Reading an antibody interface with LysR, swap by swap

The target is a portion of the transcriptional activator protein LysR from Pseudomonadota, and the binder is an antibody Fv made of a VH and a VL chain. The site is mostly helical, with some strand and loop residues.

Target sequence: MKLRHLEIFYAVMTCGSLSRAAEALNISQPAASKALKSAEMRLGFTLFQRVRGKLLPTSEAITLFEKAQSIYQDLDNLRLLADNLARDPRAKITLGWSAKPGG

Starting design: VH: EVQLVQSGAEVKKPGESLKISCKGSGYSFNFFEIGWVRQMPGKGLEWMGMILPFISKSYYSEKFKVQVTISADKSISTAYLQWSSLKASDTAMYYCARPGGPYTTYLAYWGQGTLVTVSS VL: DIVMTQTPLSLSVTPGQPASISCRSSQSLLNSDGNTVLHWYLQKPGQSPQLLIYEVSNRASGVPDRFSGSGSGTDFTLKISRVEAEDVGVYYCMQTLTLPSTFGQGTKVEIK

Predicted structure:
């Protein structure tokens, strides 16, 4: 599954509604709804459900959104590590250690 | 604890450029919108626009679309509001704000404000 | 753009008395997700705006229960059951149905 298949899910979670997400992405609301449904099909679970007439994220959606935040934090940490290695080529990365980049 | 900390007050002359900042902490900056709100002296609140930092998408109220640029630097968790050429009518308090949580629209966390004064 | 109209624009209240602020939108604020996205803010003198009520009737964390919100469609009301000195400031309604978001003009609340 590619990151772009989740962009509509990200937009809905950060904009707070399907319609605001559609406006922010400059697409129609039917197109946004279709993209979200397509993302659910690729994932194999629903991201949103209706409870007493209100559309709410599922527990799977909340977990996915939280995991995505963790993954991007780790990617940012990796980028910072790589930047430190570029500035100080003598710095070492040791797998399995809590090593700090040279400073 | 979620915090939005804005850059300090600015005193500028007409025609000068300006970039003010809003640094987010205590949350995953990239996963929440940052909105900008103007308050002219003695006036009400005006929503200017917002940015979705992860995809670098900005949306502007039509009134402000050619007046300002909204941007973000994800690596330092900071959003910006920028003018290329200030006018005296840009004198105002500027707030940044963030929604209350995932899948919410209401602005729950507010910066302390940045006072911009533009006078000759 | 959705126009938000507040009445009154200014309100002078005897301490301990109720206050009521009306907000009207130029179109329904019910979104397709089933949420009515009308929110209330208080800006105390010299402070940033603070969220009081979200989605019509939900009090934000730390907001006293003397504040309540109600309404539907295009007509909304913020009520303060007993106004206290700390409630002085400007109250704003805000819609987040469409982009751009918009605020009402504000209602200044003072103590007599």
């Amino acid at each position: 599954m590619k990151l772009r298949h989740l962009e509509i899910f990200y937009a809905v979670m950060t904009c707070g509604s399907l319609s605001r997400a559609a406006e922010a992405l400059n697409i129609s609301q039917p197109a946004a709804s279709k993209a979200l449904k397509s993302a659910e099909m690729r994932l194999g679970f629903t991201l949103f459900q209706r409870v007493r007439g209100k559309l709410l994220p599922t527990s799977e959606a909340i977990t996915l959104f939280e995991k995505a935040q963790s993954i991007y934090q780790d990617l940012d940490n990796l980028r910072l590590l790589a930047d430190n290695l570029a500035r100080d080529p003598r710095a070492k990365i040791t797998l399995g250690w809590s090593a700090k980049p040279g400073g | 604890e979620v915090q939005l900390v804005q850059s300090g007050a600015e005193v500028k002359k007409p025609g000068e450029s300006l970039k003010i900042s809003c640094k987010g902490s205590g949350y995953s900056f990239n996963f929440f919108e940052i909105g900008w709100v103007r308050q002219m002296p003695g006036k009400g609140l005006e929503w200017m626009g917002m940015i979705l930092p992860f995809i670098s998408k900005s949306y502007y109220s039509e009134k402000f679309k050619v007046q300002v640029t909204i941007s973000a630097d994800k690596s330092i968790s900071t959003a910006y509001l920028q003018w290329s050429s200030l006018k005296a009518s840009d004198t105002a308090m500027y707030y940044c704000a963030r929604p209350g949580g995932p899948y919410t629209t209401y602005l729950a966390y507010w910066g302390q404000g940045t006072l911009v004064t533009v006078s000759s | 753009d959705i126009v938000m109209t507040q009445t009154p624009l200014s309100l002078s209240v005897t301490p301990g008395q109720p206050a009521s602020i009306s907000c009207r939108s130029s179109q329904s604020l019910l979104n397709s997700d089933g949420n009515t996205v009308l929110h209330w803010y208080l800006q105390k003198p010299g402070q940033s705006p603070q969220l009081l009520i979200y989605e019509v009737s939900n009090r934000a964390s730390g907001v006293p229960d003397r504040f309540s919100g109600s309404g539907s469609g295009t007509d909304f009301t913020l009520k303060i059951s007993r106004v206290e000195a700390e409630d002085v400031g400007v109250y704003y309604c805000m819609q987040t149905l469409t982009l751009p978001s918009t605020f009402g003009q504000g209602t200044k609340v003072e103590i007599k």

The target's helices supply Y10, M13, R20, F65 and Y72, its strands F48, L55 and P57, and a loop G16 and S17. Numbering runs sequentially along each chain and follows no antibody scheme. Binder residues are marked VH or VL, and unmarked residues belong to the target.

All structures and outcomes here are computed, and none has been confirmed by experiment. Each variant is made from the best design so far, called the incumbent, and is compared with it.

Problem: What happens when VH Y103I replaces a tyrosine in CDR-H3 with isoleucine?

Solution: Computed binding goes down. The tyrosine lies against V12, G16, F48, L55 and P57 and hydrogen bonds to the backbone of L55. Isoleucine keeps the backbone-to-backbone bond with M13 and packs against that residue, but no longer reaches G16 or L55. A shorter, branched side chain probably fills this largely nonpolar patch less well.

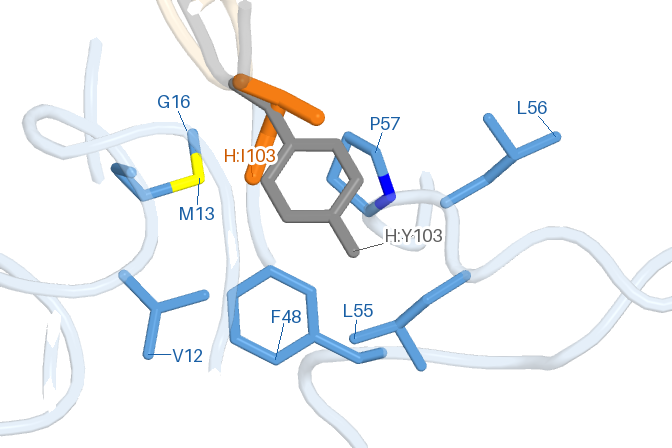
VH Y103I near V12, F48, L55 and P57, with the old side chain gray, the new one orange and target residues blue. Here and below, any dashes link polar atoms that lie close in one sampled model; the description keeps to bonds found in a majority of the models.

Problem: Does it matter if VH T105I, also in CDR-H3, trades threonine for isoleucine?

Solution: The prediction hardly moves, and threonine stays. Both side chains rest against G16 and R20. They share a branch close to the backbone, so shape may count for more here than the hydroxyl does.

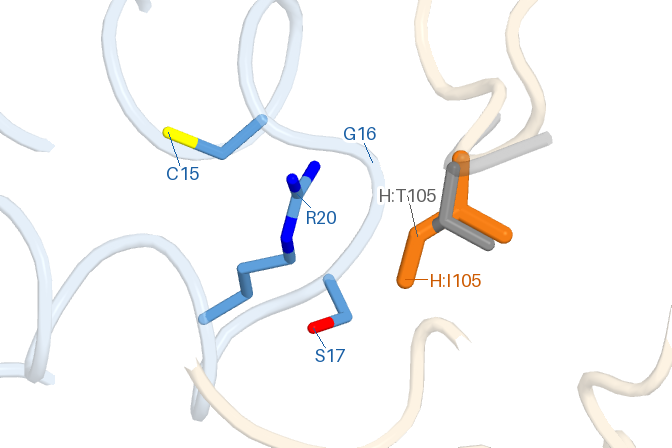
VH T105I beside C15, G16, S17 and R20.

Problem: How does VH F54W, which enlarges an aromatic ring in CDR-H2, fare?

Solution: It comes out far behind in the prediction. Phenylalanine sits among L3, Y10 and Y72, hydrophobic company that suits a flat ring. The tryptophan variant cannot be placed reliably on the target, so its contacts are unknown, though the double ring may simply be too bulky.

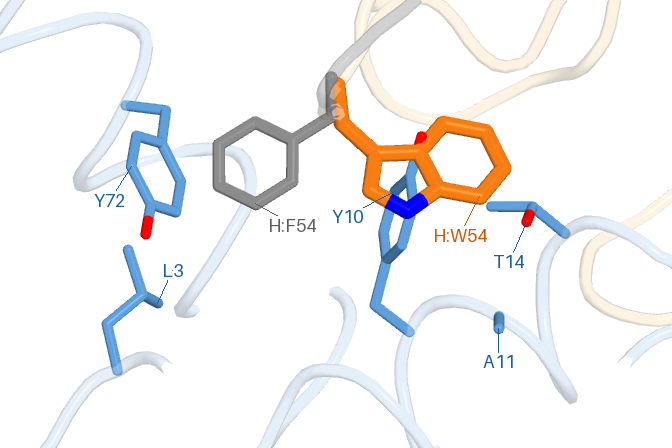
VH F54W, laid onto the incumbent's pose, with L3, Y10 and Y72.

Problem: VL D33L exchanges an aspartate in CDR-L1 for leucine. What follows?

Solution: The swap is predicted to impair binding. Leucine preserves the packing against S17 and L55 and the backbone pairing with L55, but its side chain cannot hydrogen bond to the L18 backbone. VL S32 also loses its bond to Q29. These polar losses together may outweigh the new contacts of VH L52 with Y10 and VL T96 with R20.

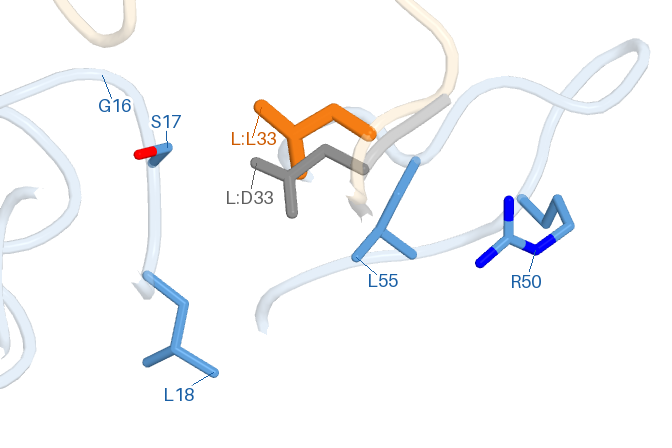
VL D33L among S17, L18, R50 and L55.

Problem: What comes of pairing VH Y103T in CDR-H3 with VL T98E in CDR-L3?

Solution: This variant is expected to be a weaker binder. Threonine at VH 103 retains only M13 and P57 as partners, while VL 98 merely grazes R20 and E23 before and after. VH K74 gains a hold on Y72. The missing ring is a plausible cause, although the two swaps are not separated.

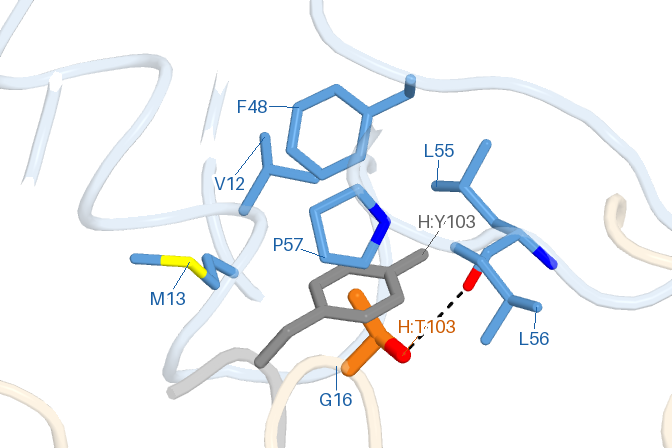
VH Y103T with V12, M13, F48, L55 and P57.

Problem: Suppose CDR-H3 takes VH Y103I and VH T105F together. Which way does the prediction go?

Solution: Computed binding goes down sharply. The original residues span the surface from F48 to R20, whereas the variant has no dependable modelled position. The drop exceeds that of VH Y103I alone, suggesting that a large ring is awkward beside G16 and R20, at least in this combination.

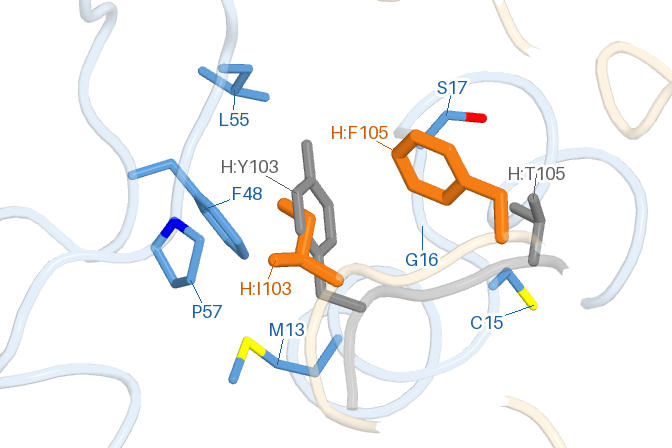
VH Y103I and VH T105F near M13, G16, F48 and L55.

Problem: What is the effect of adding an acidic side chain to CDR-L1 with VL G34D?

Solution: The variant finishes level in the prediction and is not kept. Glycine only skirts R50, G53 and K54, while aspartate settles against G53. Elsewhere VH L52 gains Y10, VH Y103 stops packing against L55, and VL D33 loses its bond to L18. That bond alone therefore seems dispensable.

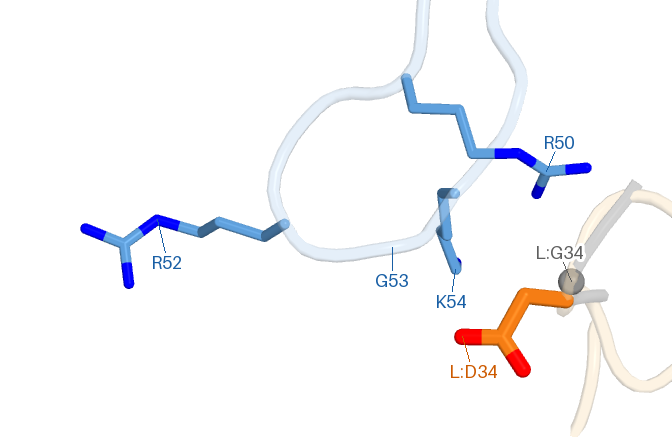
VL G34D next to R50, R52, G53 and K54.

Problem: VH S28R puts a long, positive side chain in CDR-H1. Does anything change?

Solution: Computed binding stays about the same, so serine remains. Arginine still touches Q69 but lacks serine's hydrogen bond to it. VH Y103 also lets go of L55, and VL D33 loses its L18 bond. The tyrosine's value apparently rests on more than its reach to L55.

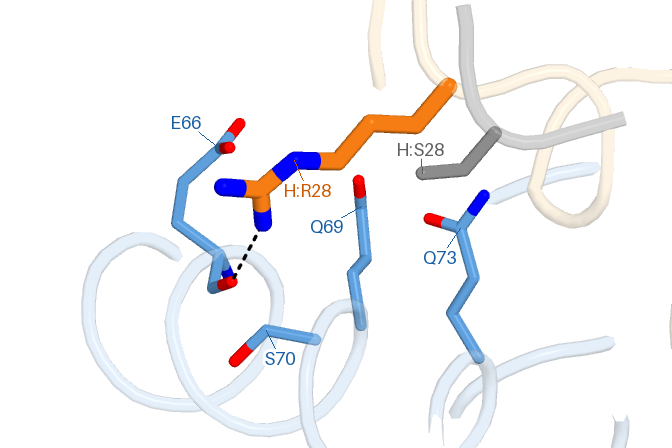
VH S28R with E66, Q69, S70 and Q73.

Problem: Where does VH Y103I land when joined by VL S101T in CDR-L3?

Solution: It lands far behind the incumbent in the prediction. Isoleucine again covers less of the tyrosine's patch, and threonine hydrogen bonds to R20 just as serine does. The extra methyl group seems to add a cost beyond that of VH Y103I alone, but the contacts do not show why.

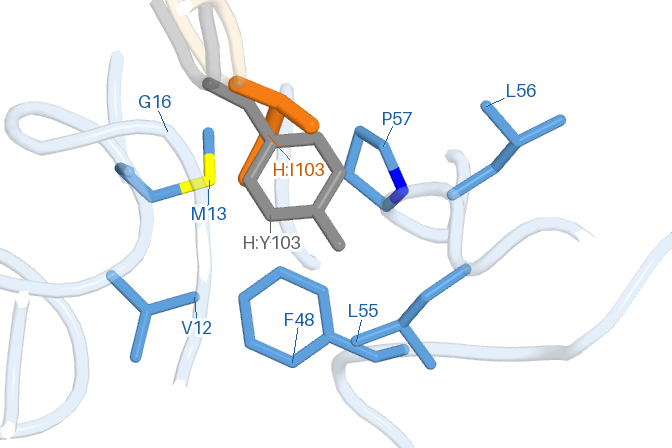
VH Y103I amid V12, M13, G16, F48 and P57.

Problem: VH F31G removes an aromatic side chain from CDR-H1. What is the result?

Solution: Computed binding goes up, and this variant becomes the incumbent. Phenylalanine lies against F65, A68, Q69 and Y72. Glycine gives up those contacts and bonds to Y10 through its backbone, while VH N30 gains a hydrogen bond to D76 and VH F54 reaches A11. Losing the ring may let the loops sit more comfortably against the helices. The gain comes even though VH Y103 loses its L55 contacts and VH K74 approaches the similarly charged R79.

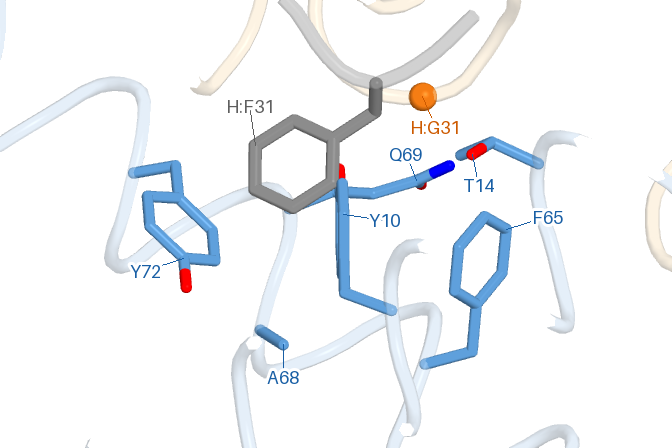
VH F31G facing Y10, F65, A68, Q69 and Y72.

Problem: With that glycine carried forward, what does VH E33H do in the same loop?

Solution: It makes no clear difference to predicted binding, and glutamate stays. The salt bridge to R20 gives way to a histidine hydrogen bond with the T14 backbone, and the contacts of VH N30 and VH K74 with D76 lapse. The backbones of VL T96 and VL T98 now bond to R20, which may compensate.

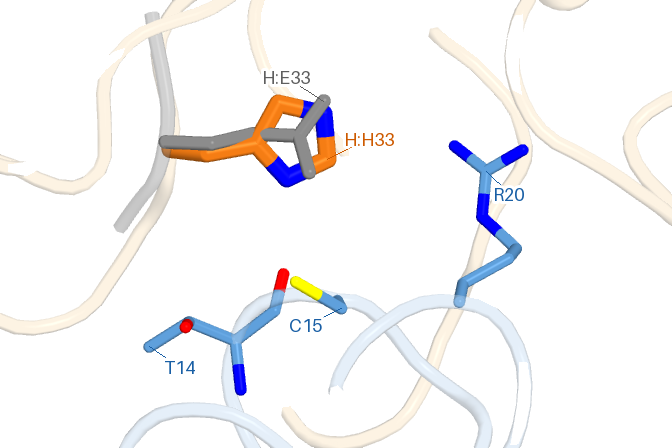
VH E33H beside T14, C15 and R20.

Problem: How do VH K57R in CDR-H2 and VL D33L in CDR-L1 perform together?

Solution: They are predicted to impair binding severely. Arginine keeps lysine's contact with L25 but loses A24. Leucine still touches L55, now without the backbone pairing, and VL S32 loses its bond to R50. New packing at E23 and R20 does not make up the difference. A loosened CDR-L1 would fit the earlier VL D33L result, but the incumbent has since changed, so each swap's share is uncertain.

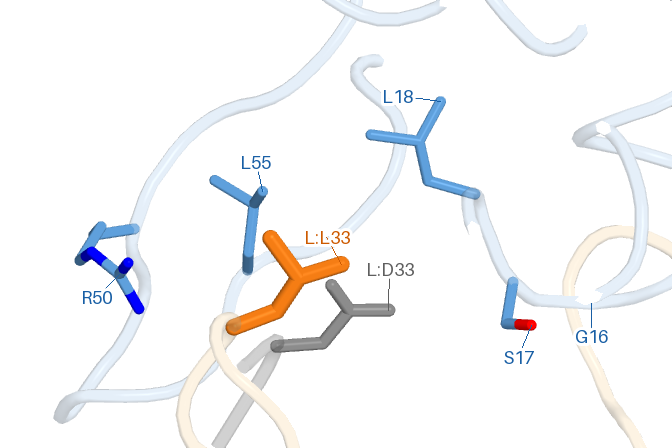
VL D33L with G16, S17, L18, R50 and L55.

Problem: What if VH N30F turns a polar CDR-H1 residue into an aromatic one?

Solution: The prediction is roughly a tie, leaving the incumbent in place. The backbone bond to Y10 survives, and asparagine's hydrogen bond to D76 is exchanged for packing against Y72, Q73 and D76. The two ways of meeting this helix appear to be worth about the same.

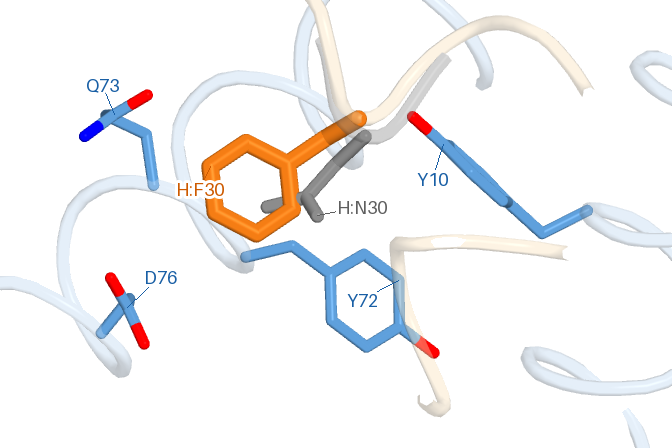
VH N30F near Y10, Y72, Q73 and D76.

Problem: VH P102I replaces a proline in CDR-H3. How does the design respond?

Solution: Computed binding holds steady, and the swap is not adopted. Either residue presses against F65, so a nonpolar side chain may be enough without proline's rigid ring. Shifts elsewhere, including a hydrogen bond from VL N35 to K54, bring no clear net gain.

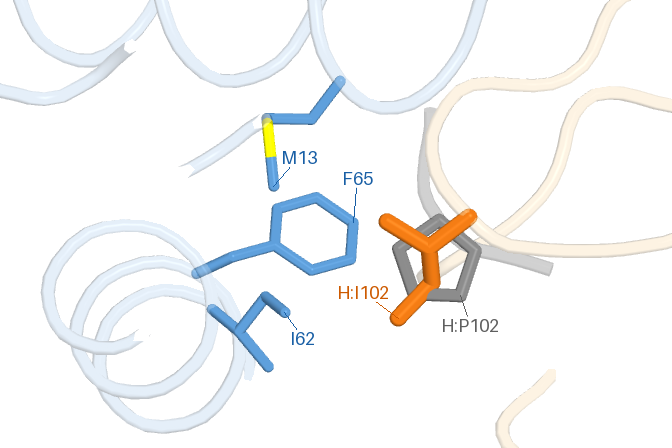
VH P102I alongside M13, I62 and F65.

Problem: What does a negative charge in CDR-H3, introduced by VH T105E, do?

Solution: This variant comes out behind in the prediction. Glutamate touches R20 without forming a salt bridge, and threonine's contact with G16 disappears. Since isoleucine keeps both contacts and is tolerated, a compact, branched shape seems to suit this spot better than an opposite charge.

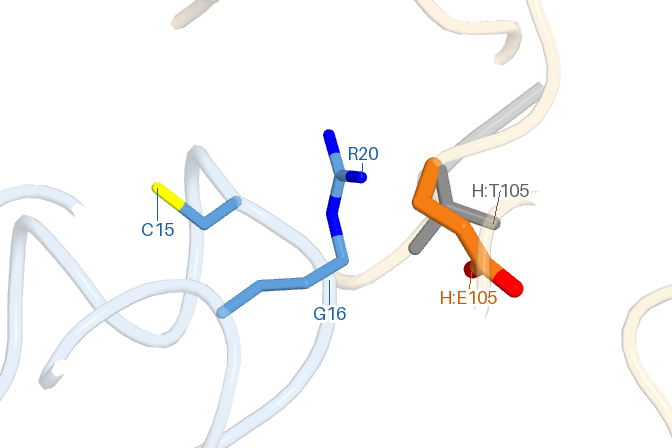
VH T105E by C15, G16 and R20.

Problem: CDR-H2 receives both VH I55H and VH K57E. What should we expect?

Solution: The variant is expected to be a much weaker binder. Where isoleucine touches only E7, histidine also bonds to its backbone and meets Y10, A11 and L25. Glutamate keeps L25 but loses A24, and VH F54 loses A11. Both variants that replace VH K57 lose its A24 contact and fare badly, hinting that lysine matters, but neither changes it alone.

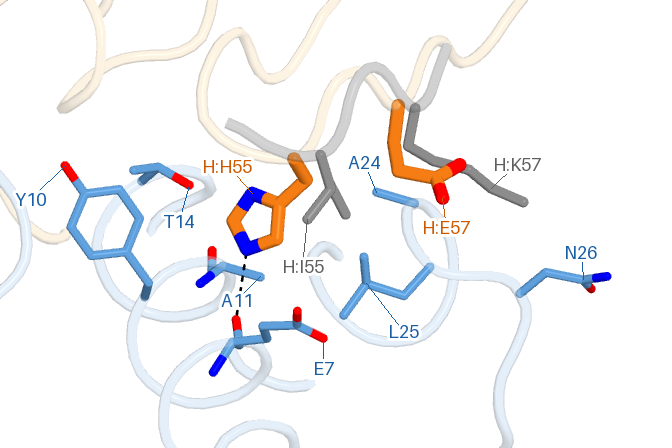
VH I55H and VH K57E with E7, Y10, A11, A24 and L25.

Problem: What is the outcome of VH A108G in CDR-H3 combined with VL L97N in CDR-L3?

Solution: The pair is predicted to improve binding, and both swaps enter the incumbent. VH 108 has no lasting contact with the target in either form, and VL 97 only brushes S19 and R20. Elsewhere VH N30 trades its hydrogen bond to D76 for one to Y10, and VL D33 picks up S17. An indirect effect on loop shape is possible, but the contacts offer no clear explanation, and neither swap can be credited alone.

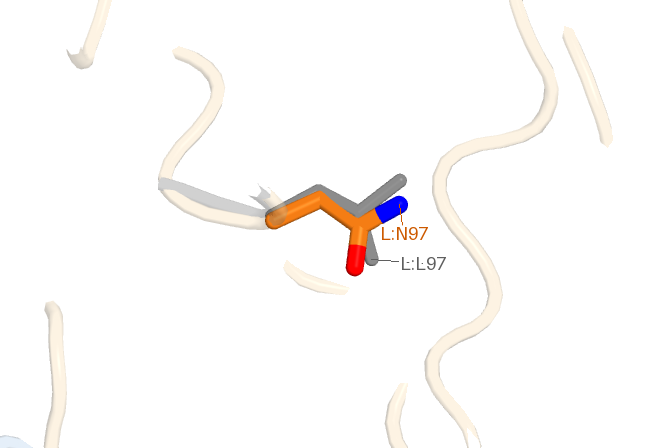
VL L97N, with no target residue near enough to be drawn.

Problem: How does the prediction respond when VL P100I replaces a proline in CDR-L3?

Solution: The variant comes out ahead in the prediction and takes over as incumbent. Neither residue makes steady contact with the target. However, VH I55 now packs against A24, VH Y59 bonds to the A24 backbone, and VH Y103 regains its packing against L55. The backbone bonds from VH N30 and VH G31 to Y10 are lost, as is the packing of VH K57 against A24. Removing proline's constraint may let the neighbouring loops settle differently.

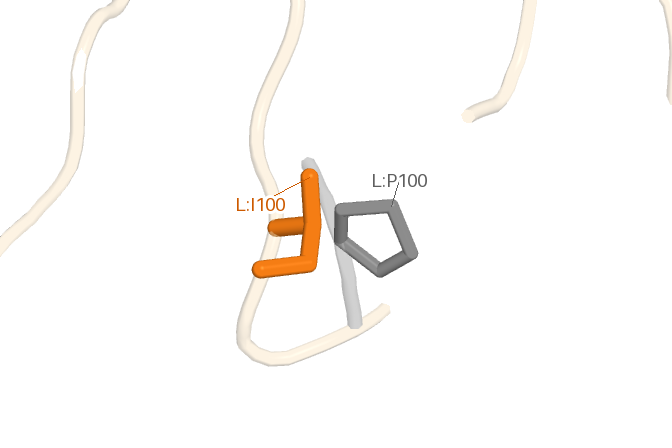
VL P100I, with no target residue within drawing distance.

The best design overall carries VH F31G, VH A108G, VL L97N and VL P100I. It is expected to be a far stronger binder than the start, and its interface is modelled with confidence.

Final design: VH: EVQLVQSGAEVKKPGESLKISCKGSGYSFNGFEIGWVRQMPGKGLEWMGMILPFISKSYYSEKFKVQVTISADKSISTAYLQWSSLKASDTAMYYCARPGGPYTTYLGYWGQGTLVTVSS VL: DIVMTQTPLSLSVTPGQPASISCRSSQSLLNSDGNTVLHWYLQKPGQSPQLLIYEVSNRASGVPDRFSGSGSGTDFTLKISRVEAEDVGVYYCMQTNTLISTFGQGTKVEIK

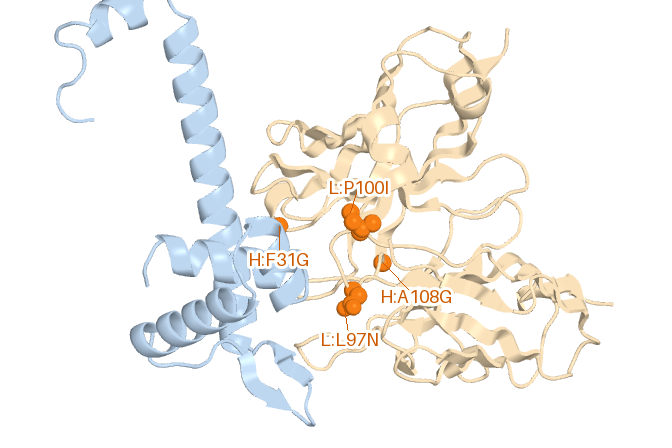
The whole final complex, with the target pale blue, the binder pale orange and the side chains that differ from the start as orange spheres.

The predictions favor a binder built around two aromatic residues. Tyrosine at VH 103 covers V12, M13, G16, F48, L55 and P57, and phenylalanine at VH 54 fits against Y10, A11, T14 and Y72. They also favor aspartate at VL 33, bonded to the backbones of L18 and L55, a compact branched residue at VH 105, and proline or isoleucine at VH 102 against F65. In the final model, VH E33 forms a salt bridge with R20, though histidine is tolerated there, and VH K74 forms another with D76.

Around these contacts, the predictions prefer glycine to phenylalanine at VH 31 and isoleucine to proline at VL 100, along with glycine at VH 108 paired with asparagine at VL 97, perhaps because these residues help the loops settle. They argue against shrinking VH 103, enlarging VH 54 to tryptophan, or placing leucine at VL 33 or glutamate at VH 105. More tentatively, since the evidence comes from paired swaps, they disfavor phenylalanine at VH 105, threonine at VL 101 and replacing the lysine at VH 57.